# Nanobody changes at the surface of a BrnT family toxin

The target is a BrnT family toxin from Methylobacterium terrae, and the sequence used may represent one domain of the protein.

Target sequence: MGENETTEWADLKNARNVEQRGIDFADLADAFDGRFALVAEDSRQPYGERRFNMLVELGGVLLSITFTPRPPRNRIISARLASRKERRTYHARQQSS

The site centres on strands that include target L38–E41 and F52–L55. They are bordered by a loop spanning D33–F36 and a helix carrying T89 and R93.

The binder is a 126-residue nanobody (VHH) with three variable loops, CDR1, CDR2 and CDR3. Residues are numbered sequentially along each chain, not by an antibody convention.

Starting design: EVQLQASGGGLVQAGGSLRLSCAASGRISDRYVTAWFRQAPGKEREFVTAIIRIANLASYTDSVKGRFTISRDNAKNTVYLEMNSLKPEDTAVYYCATRRFGPWENAAVEPPYEYWGQGTQVTVSS

Structure prediction before any mutation:
Amino acid sequence: MGENETTEWADLKNARNVEQRGIDFADLADAFDGRFALVAEDSRQPYGERRFNMLVELGGVLLSITFTPRPPRNRIISARLASRKERRTYHARQQSS
Amino acid sequence: EVQLQASGGGLVQAGGSLRLSCAASGRISDRYVTAWFRQAPGKEREFVTAIIRIANLASYTDSVKGRFTISRDNAKNTVYLEMNSLKPEDTAVYYCATRRFGPWENAAVEPPYEYWGQGTQVTVSS
Repeated sequence: MGENETTEWADLKNARNVEQRGIDFADLADAFDGRFALVAEDSRQPYGERRFNMLVELGGVLLSITFTPRPPRNRIISARLASRKERRTYHARQQSS
Repeated sequence: EVQLQASGGGLVQAGGSLRLSCAASGRISDRYVTAWFRQAPGKEREFVTAIIRIANLASYTDSVKGRFTISRDNAKNTVYLEMNSLKPEDTAVYYCATRRFGPWENAAVEPPYEYWGQGTQVTVSS
């Protein structure tokens, strides 16, 4: 189990995410610092917990982060670059907000 | 249908701390966004912070980042605002408000809010 002040994660899930996508969950704490982000609940499956997808920009890169609340932290489940469709959604909502 | 009670205000010295509470009652089933606004004398009401309670995700206006922390206790239908390192410029009536959470909602947005509580006064003396 990895963690910092705002986030936590399963080490096996992080290792897979680094191997498959080159993104380390340990670098994602700033995603939860109150910056602009779009959030939607992921209810596609009965996960046994509430899961959310967040579109957030870190270091000039737009990411899609899947997380679940685990107060006082958020547990990161996966992270990847945003898709073309997600990028369009992000910029459209950023302009209209 | 939804009633919000803001409390915890008071007089405090600069550099001090206060904790505000926003307790909700009534039919709040899909009012998952709770925000704090403040209004100083002679000024317009301004956004301070919000939380998407079911996602435990907060946003803050720049002037309070690092000093204020919003949190929630969903079992008690209560949202808290921890205010640290208070400045005279933070003097205002603080209001809590709630609204619905929809898909792809902005965590740092100041949208129209549906229900508002009565304010609680915060006064920071130098």

All structures and binding effects described here are computed, and none is measured. Each round changes the template, meaning the best design so far, and is compared with it. Changed positions always belong to the binder. The starting design cannot be placed on the target with confidence.

## The CDR2 and CDR3 loops

Round 1 changes CDR2: I to F at position 52, I to W at position 54 and L to V at position 57. With these changes, the predicted affinity for the target falls. Two aliphatic side chains become bulky aromatics, but neither design has a reliable placement, so the comparison is tentative and contacts cannot explain it.

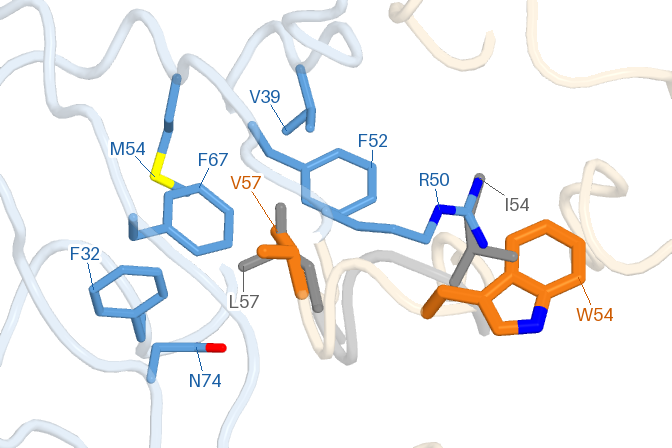
L to V at position 57 and I to W at position 54 near target F32, V39, F52 and F67, with old side chains gray, new ones orange and target residues blue, as in all close-ups. Throughout, dashed lines are the polar contacts of just the one model drawn; the text follows the consensus of the predictions, so the two can differ.

Round 2 combines S to T at position 59 in CDR2 with W to L at position 104 and V to P at position 109 in CDR3. Given these changes, the variant is expected to fall short of the template. It gives up a large aromatic ring and constrains the CDR3 backbone, and its position on the target remains uncertain.

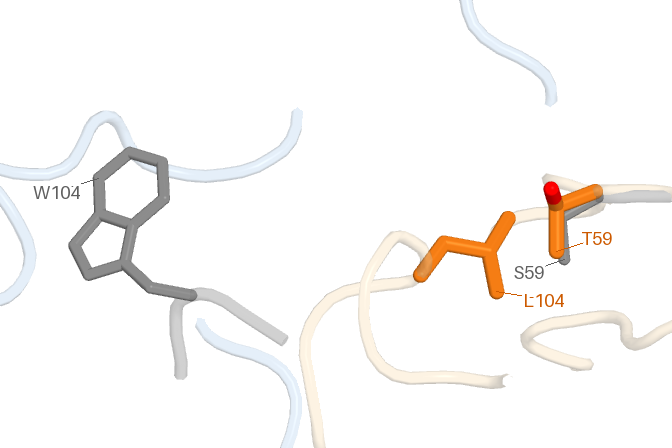
W to L at position 104 and S to T at position 59, with the old binder laid onto the new pose and no target residue near enough to draw.

In round 3, A to T at positions 55 and 58 in CDR2, together with N to P at position 106 in CDR3, disfavors predicted binding. The threonines add branching and hydroxyl groups, but no dependable interface emerges in which to judge them.

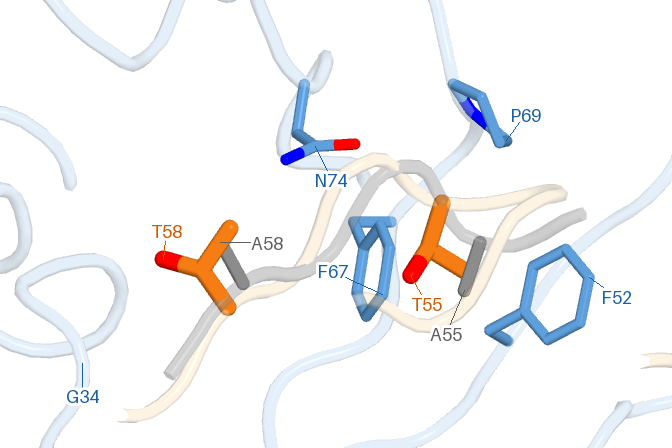
A to T at positions 55 and 58, with target G34, F52, F67, P69 and N74.

Round 4 alters consecutive CDR3 residues: P to V at position 103, W to Y at position 104 and E to G at position 105. With this set, computed affinity drops. Losing proline and gaining glycine may loosen the loop, although the pose is too uncertain to confirm this.

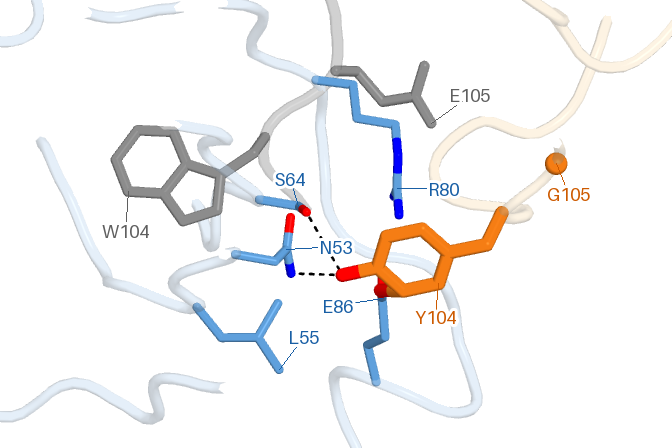
W to Y at position 104 and E to G at position 105 near target N53, L55 and E86, with the old binder laid onto the new pose.

Round 5 introduces A to N at position 55 and L to P at position 57 in CDR2, and E to Q at position 105 in CDR3. The variant is expected to bind less well than the template. It sheds a leucine's hydrophobic bulk and a negative charge, with no trustworthy contacts to show which matters.

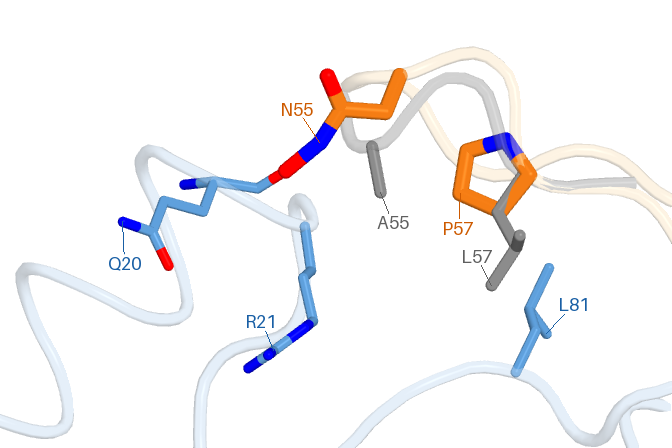
A to N at position 55 and L to P at position 57 near target Q20, R21 and L81, with the old binder laid onto the new pose.

In round 6, I to F at position 52 and L to I at position 57 in CDR2, with F to L at position 101 in CDR3, work against predicted binding. These exchanges alter shape while preserving hydrophobicity, and the placement stays unresolved.

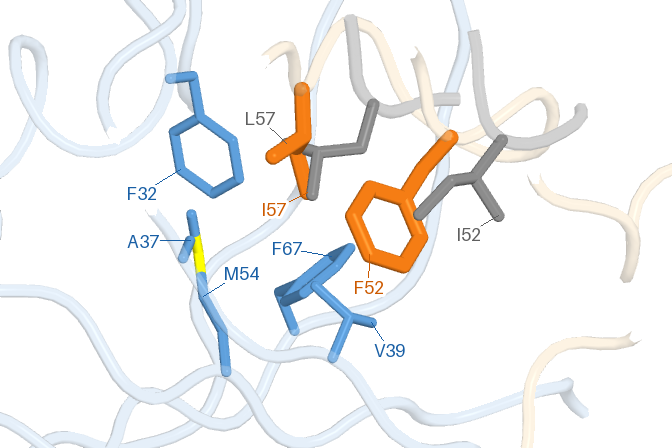
L to I at position 57 and I to F at position 52, with target F32, A37, V39, M54 and F67.

Round 7 makes A to L at position 55 in CDR2, and N to K at position 106 and A to Y at position 108 in CDR3. With these changes, modelled affinity declines. The added bulk and positive charge yield no credible pose, leaving the cause unknown.

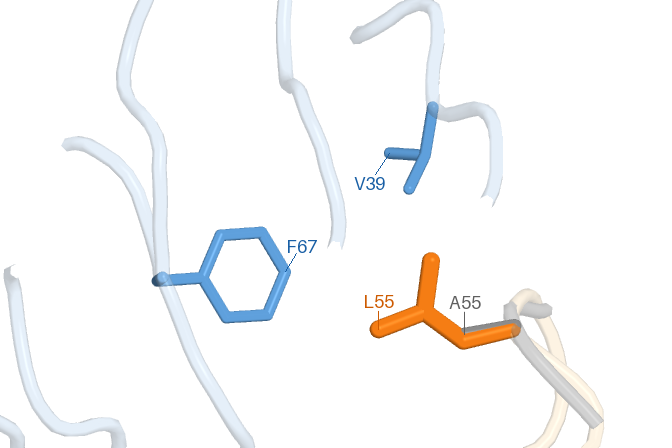
A to L at position 55 near target V39 and F67, with the old binder laid onto the new pose.

Round 8 tests I to F at position 54 in CDR2 alone. Given this change, the variant is expected to trail the template. Together with the tryptophan of round 1, this suggests that an aromatic ring is unhelpful here, though neither variant is placed reliably.

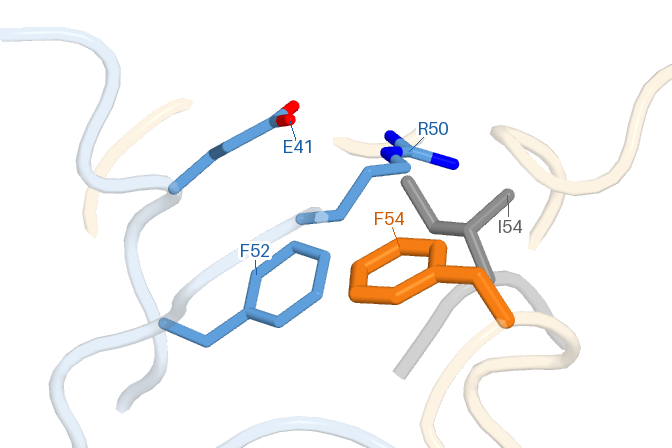
I to F at position 54, with target E41, R50 and F52.

## CDR2 and its neighbouring loops

In round 9, A to P at position 58 in CDR2 favors predicted binding, and the variant becomes the template. The binder now adopts a defined pose, in which P58 only grazes target G34. So light a contact hardly explains the gain. Proline restricts backbone rotation and may hold CDR2 in a suitable shape, which the threonine included in round 3 would do less well.

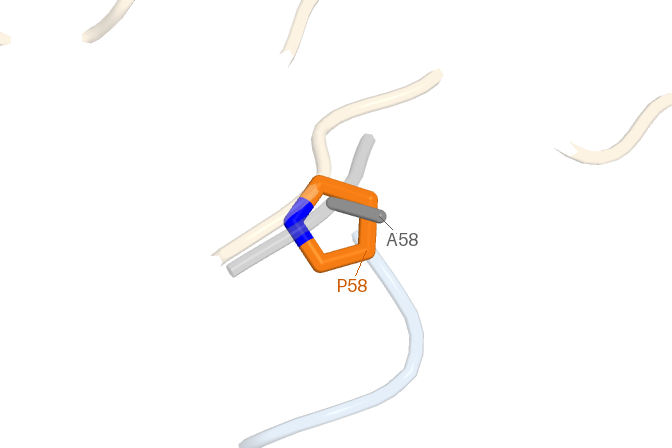
A to P at position 58, with no target residue near enough to draw.

Round 10 combines D to H at position 30 in CDR1, A to S at position 55 in CDR2 and G to L at position 102 in CDR3. With these changes, predicted affinity falls sharply. In the template, binder D30 has no persistent contact, A55 rests against target F52, and G102 brushes target V39. The variant loses its defined pose. Leucine may crowd a spot suited to glycine, but the changes cannot be separated.

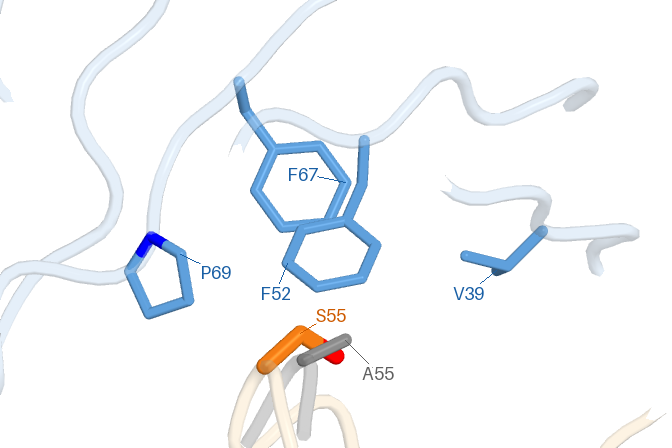
A to S at position 55 near target V39, F52, F67 and P69, with the variant laid onto the earlier design's pose.

Round 11 makes R to D at position 31 in CDR1, A to T at position 55 in CDR2 and W to Y at position 104 in CDR3. The variant is expected to surpass the template, and all three changes are carried forward.

Binder R31 has no stable partner, whereas D31 forms a salt bridge with target R50. Binder T55 keeps alanine's contact with target F52, adds packing against target F67 and makes a backbone-mediated hydrogen bond to target N74. Binder Y104 retains tryptophan's packing on target L38, A40 and L55 and its backbone hydrogen bonds to target V39 and R93. It gives up packing on target V39, N53 and T89 but hydrogen-bonds to N53, as suits a ring bearing a hydroxyl.

Elsewhere, binder L57 gains target F32 and F67, binder P58 settles against target G34, and binder I54 leaves target R50. No single change can be credited. T55 and Y104 also occur in the unfavorable combinations of rounds 3 and 4, so their value may depend on context.

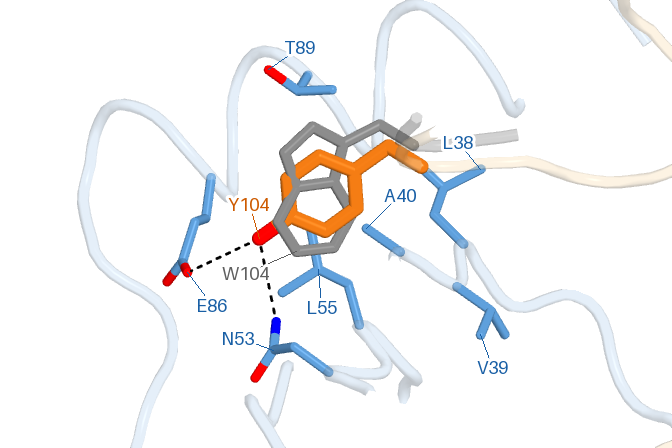
W to Y at position 104, with target L38, V39, A40, N53, L55, E86 and T89.

## The strand surface around target V39 and F52

In round 12, I to L at position 54 in CDR2 strongly disfavors predicted binding. Binder I54 packs against target F52 and P69, while the leucine variant has no reliable placement. The two residues are equal in size, so shape is the likely issue. Isoleucine branches at the β-carbon, next to the backbone, unlike leucine and the aromatics tried earlier.

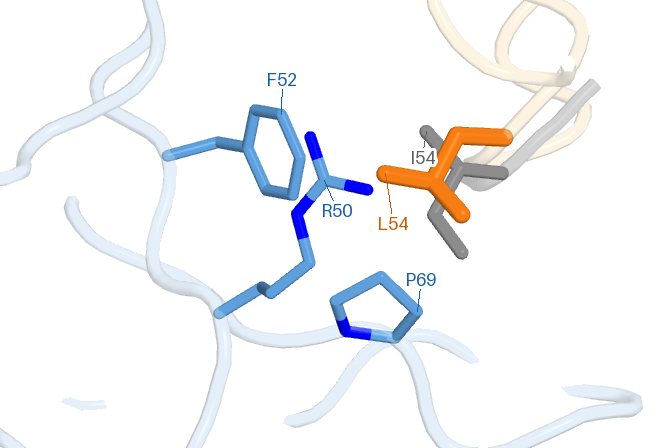
I to L at position 54, with target R50, F52 and P69.

Round 13 makes E to K at position 105 in CDR3. With this charge reversal, computed affinity drops steeply and the pose becomes uncertain. Binder E105 forms a backbone-to-backbone hydrogen bond with target V39, which lysine could also make, so that contact does not explain the loss. The negative charge may help, since the unfavorable variants of rounds 4 and 5 also lack it.

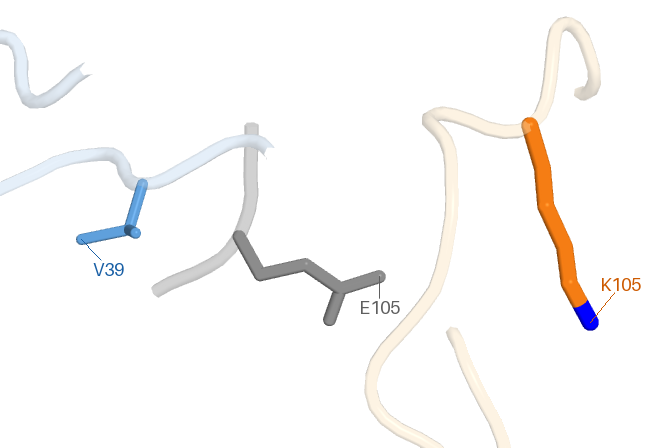
E to K at position 105 beside target V39, with the variant laid onto the earlier design's pose.

Round 14 changes CDR2: I to V at position 52, L to G at position 57 and S to A at position 59. Given these changes, the variant is expected to fall far short of the template. Beforehand, binder I52 packs on target V39, L57 lies against target F32, V39 and F67, and S59 skims target G34. Afterwards, no dependable pose remains. Shrinking these side chains plausibly strips away hydrophobic packing, though their separate shares are unknown.

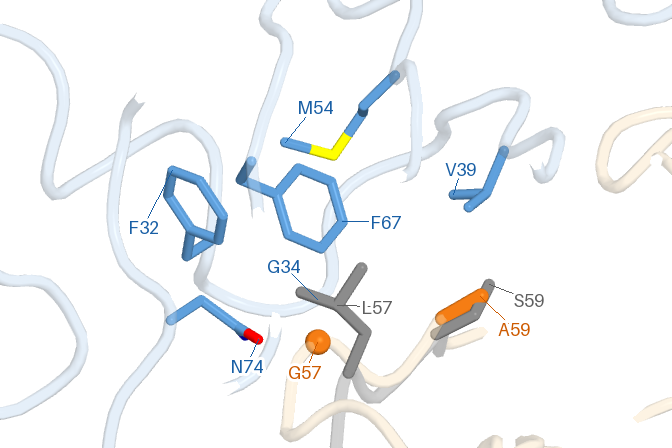
L to G at position 57 and S to A at position 59 near target F32, G34, V39 and F67, with the variant laid onto the earlier design's pose.

In round 15, I to V at position 54 and N to G at position 56 in CDR2, with P to L at position 112 in CDR3, strongly favor predicted binding. All three enter the template.

Binder V54 keeps the β-branch and the contact with target F52, but no longer reaches target P69. Positions 56 and 112 have no lasting target contact before or after, so any effect is probably through loop conformation. Binder K65, in the framework, now packs on target D33, and binder Y104 gains target V39 and T89. Binder L57 loses target V39 and F67. The interface appears to resettle as a whole, and the gain belongs to the combination.

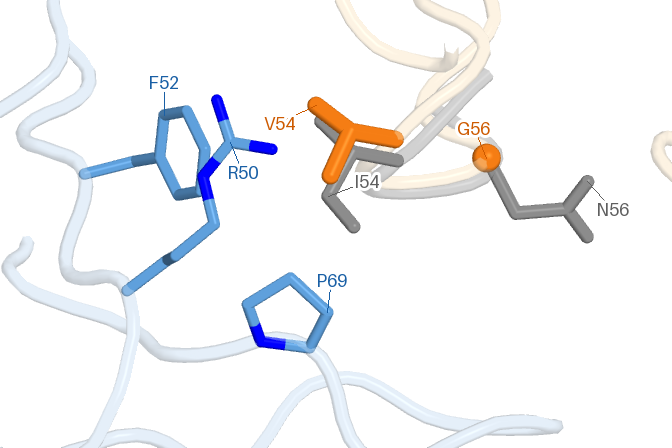
I to V at position 54 and N to G at position 56, with target R50, F52 and P69.

Round 16 combines D to S at position 30 in CDR1, S to N at position 59 in CDR2 and Y to S at position 104 in CDR3. With these changes, predicted affinity falls markedly and the binder can no longer be placed reliably. In the template, binder D30 only brushes target R50, and S59 only brushes target G34 and R35. Binder Y104 packs against target L38, V39, A40, L55 and T89 and hydrogen-bonds to target N53. Serine is too short to fill that space, making it the likeliest cause, although it is not tested alone.

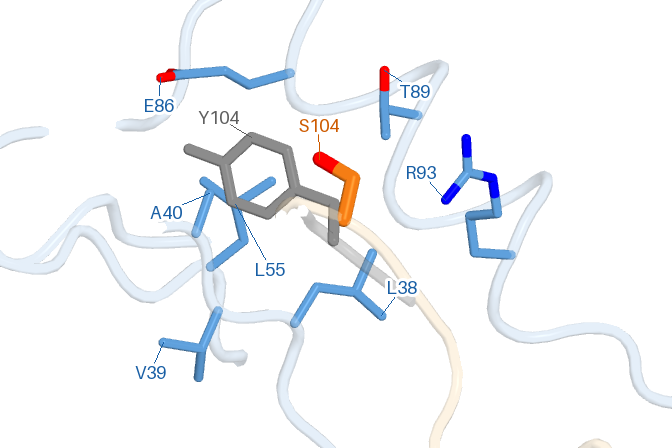
Y to S at position 104 among target L38, V39, A40, L55, T89 and R93, with the variant laid onto the earlier design's pose.

## CDR3 beside target R93

Round 17 makes P to W at position 103 in CDR3. The variant is expected to roughly equal the template, which is retained. Binder P103 lightly touches target V39, A40 and R93, while tryptophan packs on A40 and makes a backbone hydrogen bond to R93. These firmer contacts bring no evident gain, perhaps because proline's rigidity is lost.

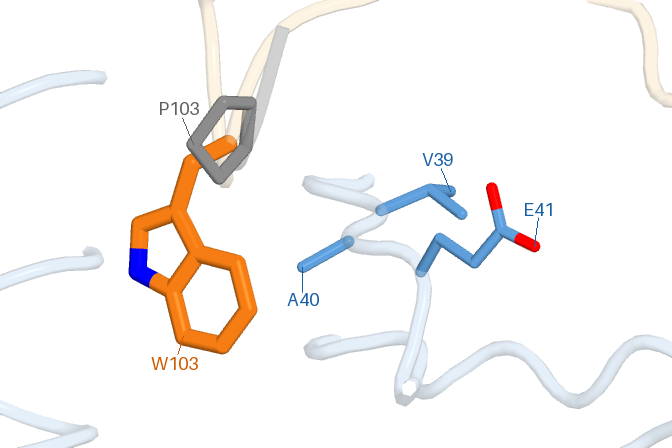
P to W at position 103, with target V39, A40 and E41.

In round 18, N to S at position 106 in CDR3 has an essentially neutral influence on predicted binding, and the template is unchanged. Binder N106 packs on target F36 and hydrogen-bonds to the backbone of target R93. Serine merely grazes target F36, L38 and S97, and binder Y104 loses its packing on target T89. These contacts therefore seem dispensable in this setting.

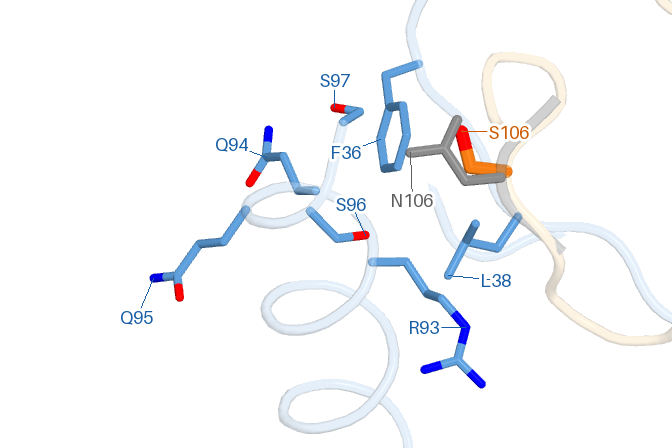
N to S at position 106, with target F36, L38 and R93 through S97.

## The whole interface

The best design is the variant from round 15. It has a confidently modelled interface and is predicted to bind far better than the starting design, from which it differs by D31, V54, T55, G56, P58, Y104 and L112.

Final design: EVQLQASGGGLVQAGGSLRLSCAASGRISDDYVTAWFRQAPGKEREFVTAIIRVTGLPSYTDSVKGRFTISRDNAKNTVYLEMNSLKPEDTAVYYCATRRFGPYENAAVEPLYEYWGQGTQVTVSS

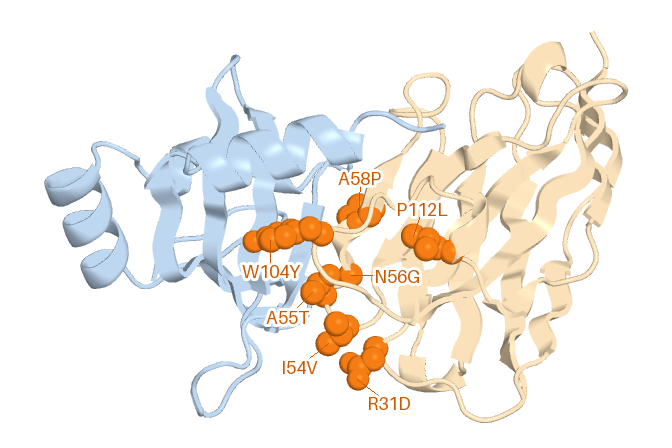
The final complex, with the target pale blue, the binder pale orange and side chains that differ from the start as orange spheres.

## What the target wants from a binder

The predictions favor hydrophobic coverage of the target's strands, secured by backbone hydrogen bonds. In CDR3, binder F101 covers target V39, A40, E41 and F52. Position 104 suits a large aromatic, here a tyrosine that packs between the strands and the helix and hydrogen-bonds to target V39, N53 and R93.

In CDR2, the predictions favor compact, mostly aliphatic residues: binder I52 on target V39, β-branched V54 on target F52, T55 on target F52 and F67, and L57 on target F32 and M54. Proline at position 58 is the only change with a predicted benefit shown in isolation. Binder G56 and L112 accompany the largest gain without steadily touching the target.

At the rim, the modelled salt bridges pair binder D31 with target R50 and binder K65 with target D33, although each binder residue also lies near a like charge, target E41 and R35 respectively. Binder Y60, in the framework, pairs its backbone with target G34.

The predictions argue against leucine or an aromatic at position 54 and lysine at position 105. From combined changes, they also caution against stripping side-chain bulk from positions 52, 57 and 104 or adding it at position 102. Tryptophan at position 103 and serine at position 106 are tolerated, with no expected gain.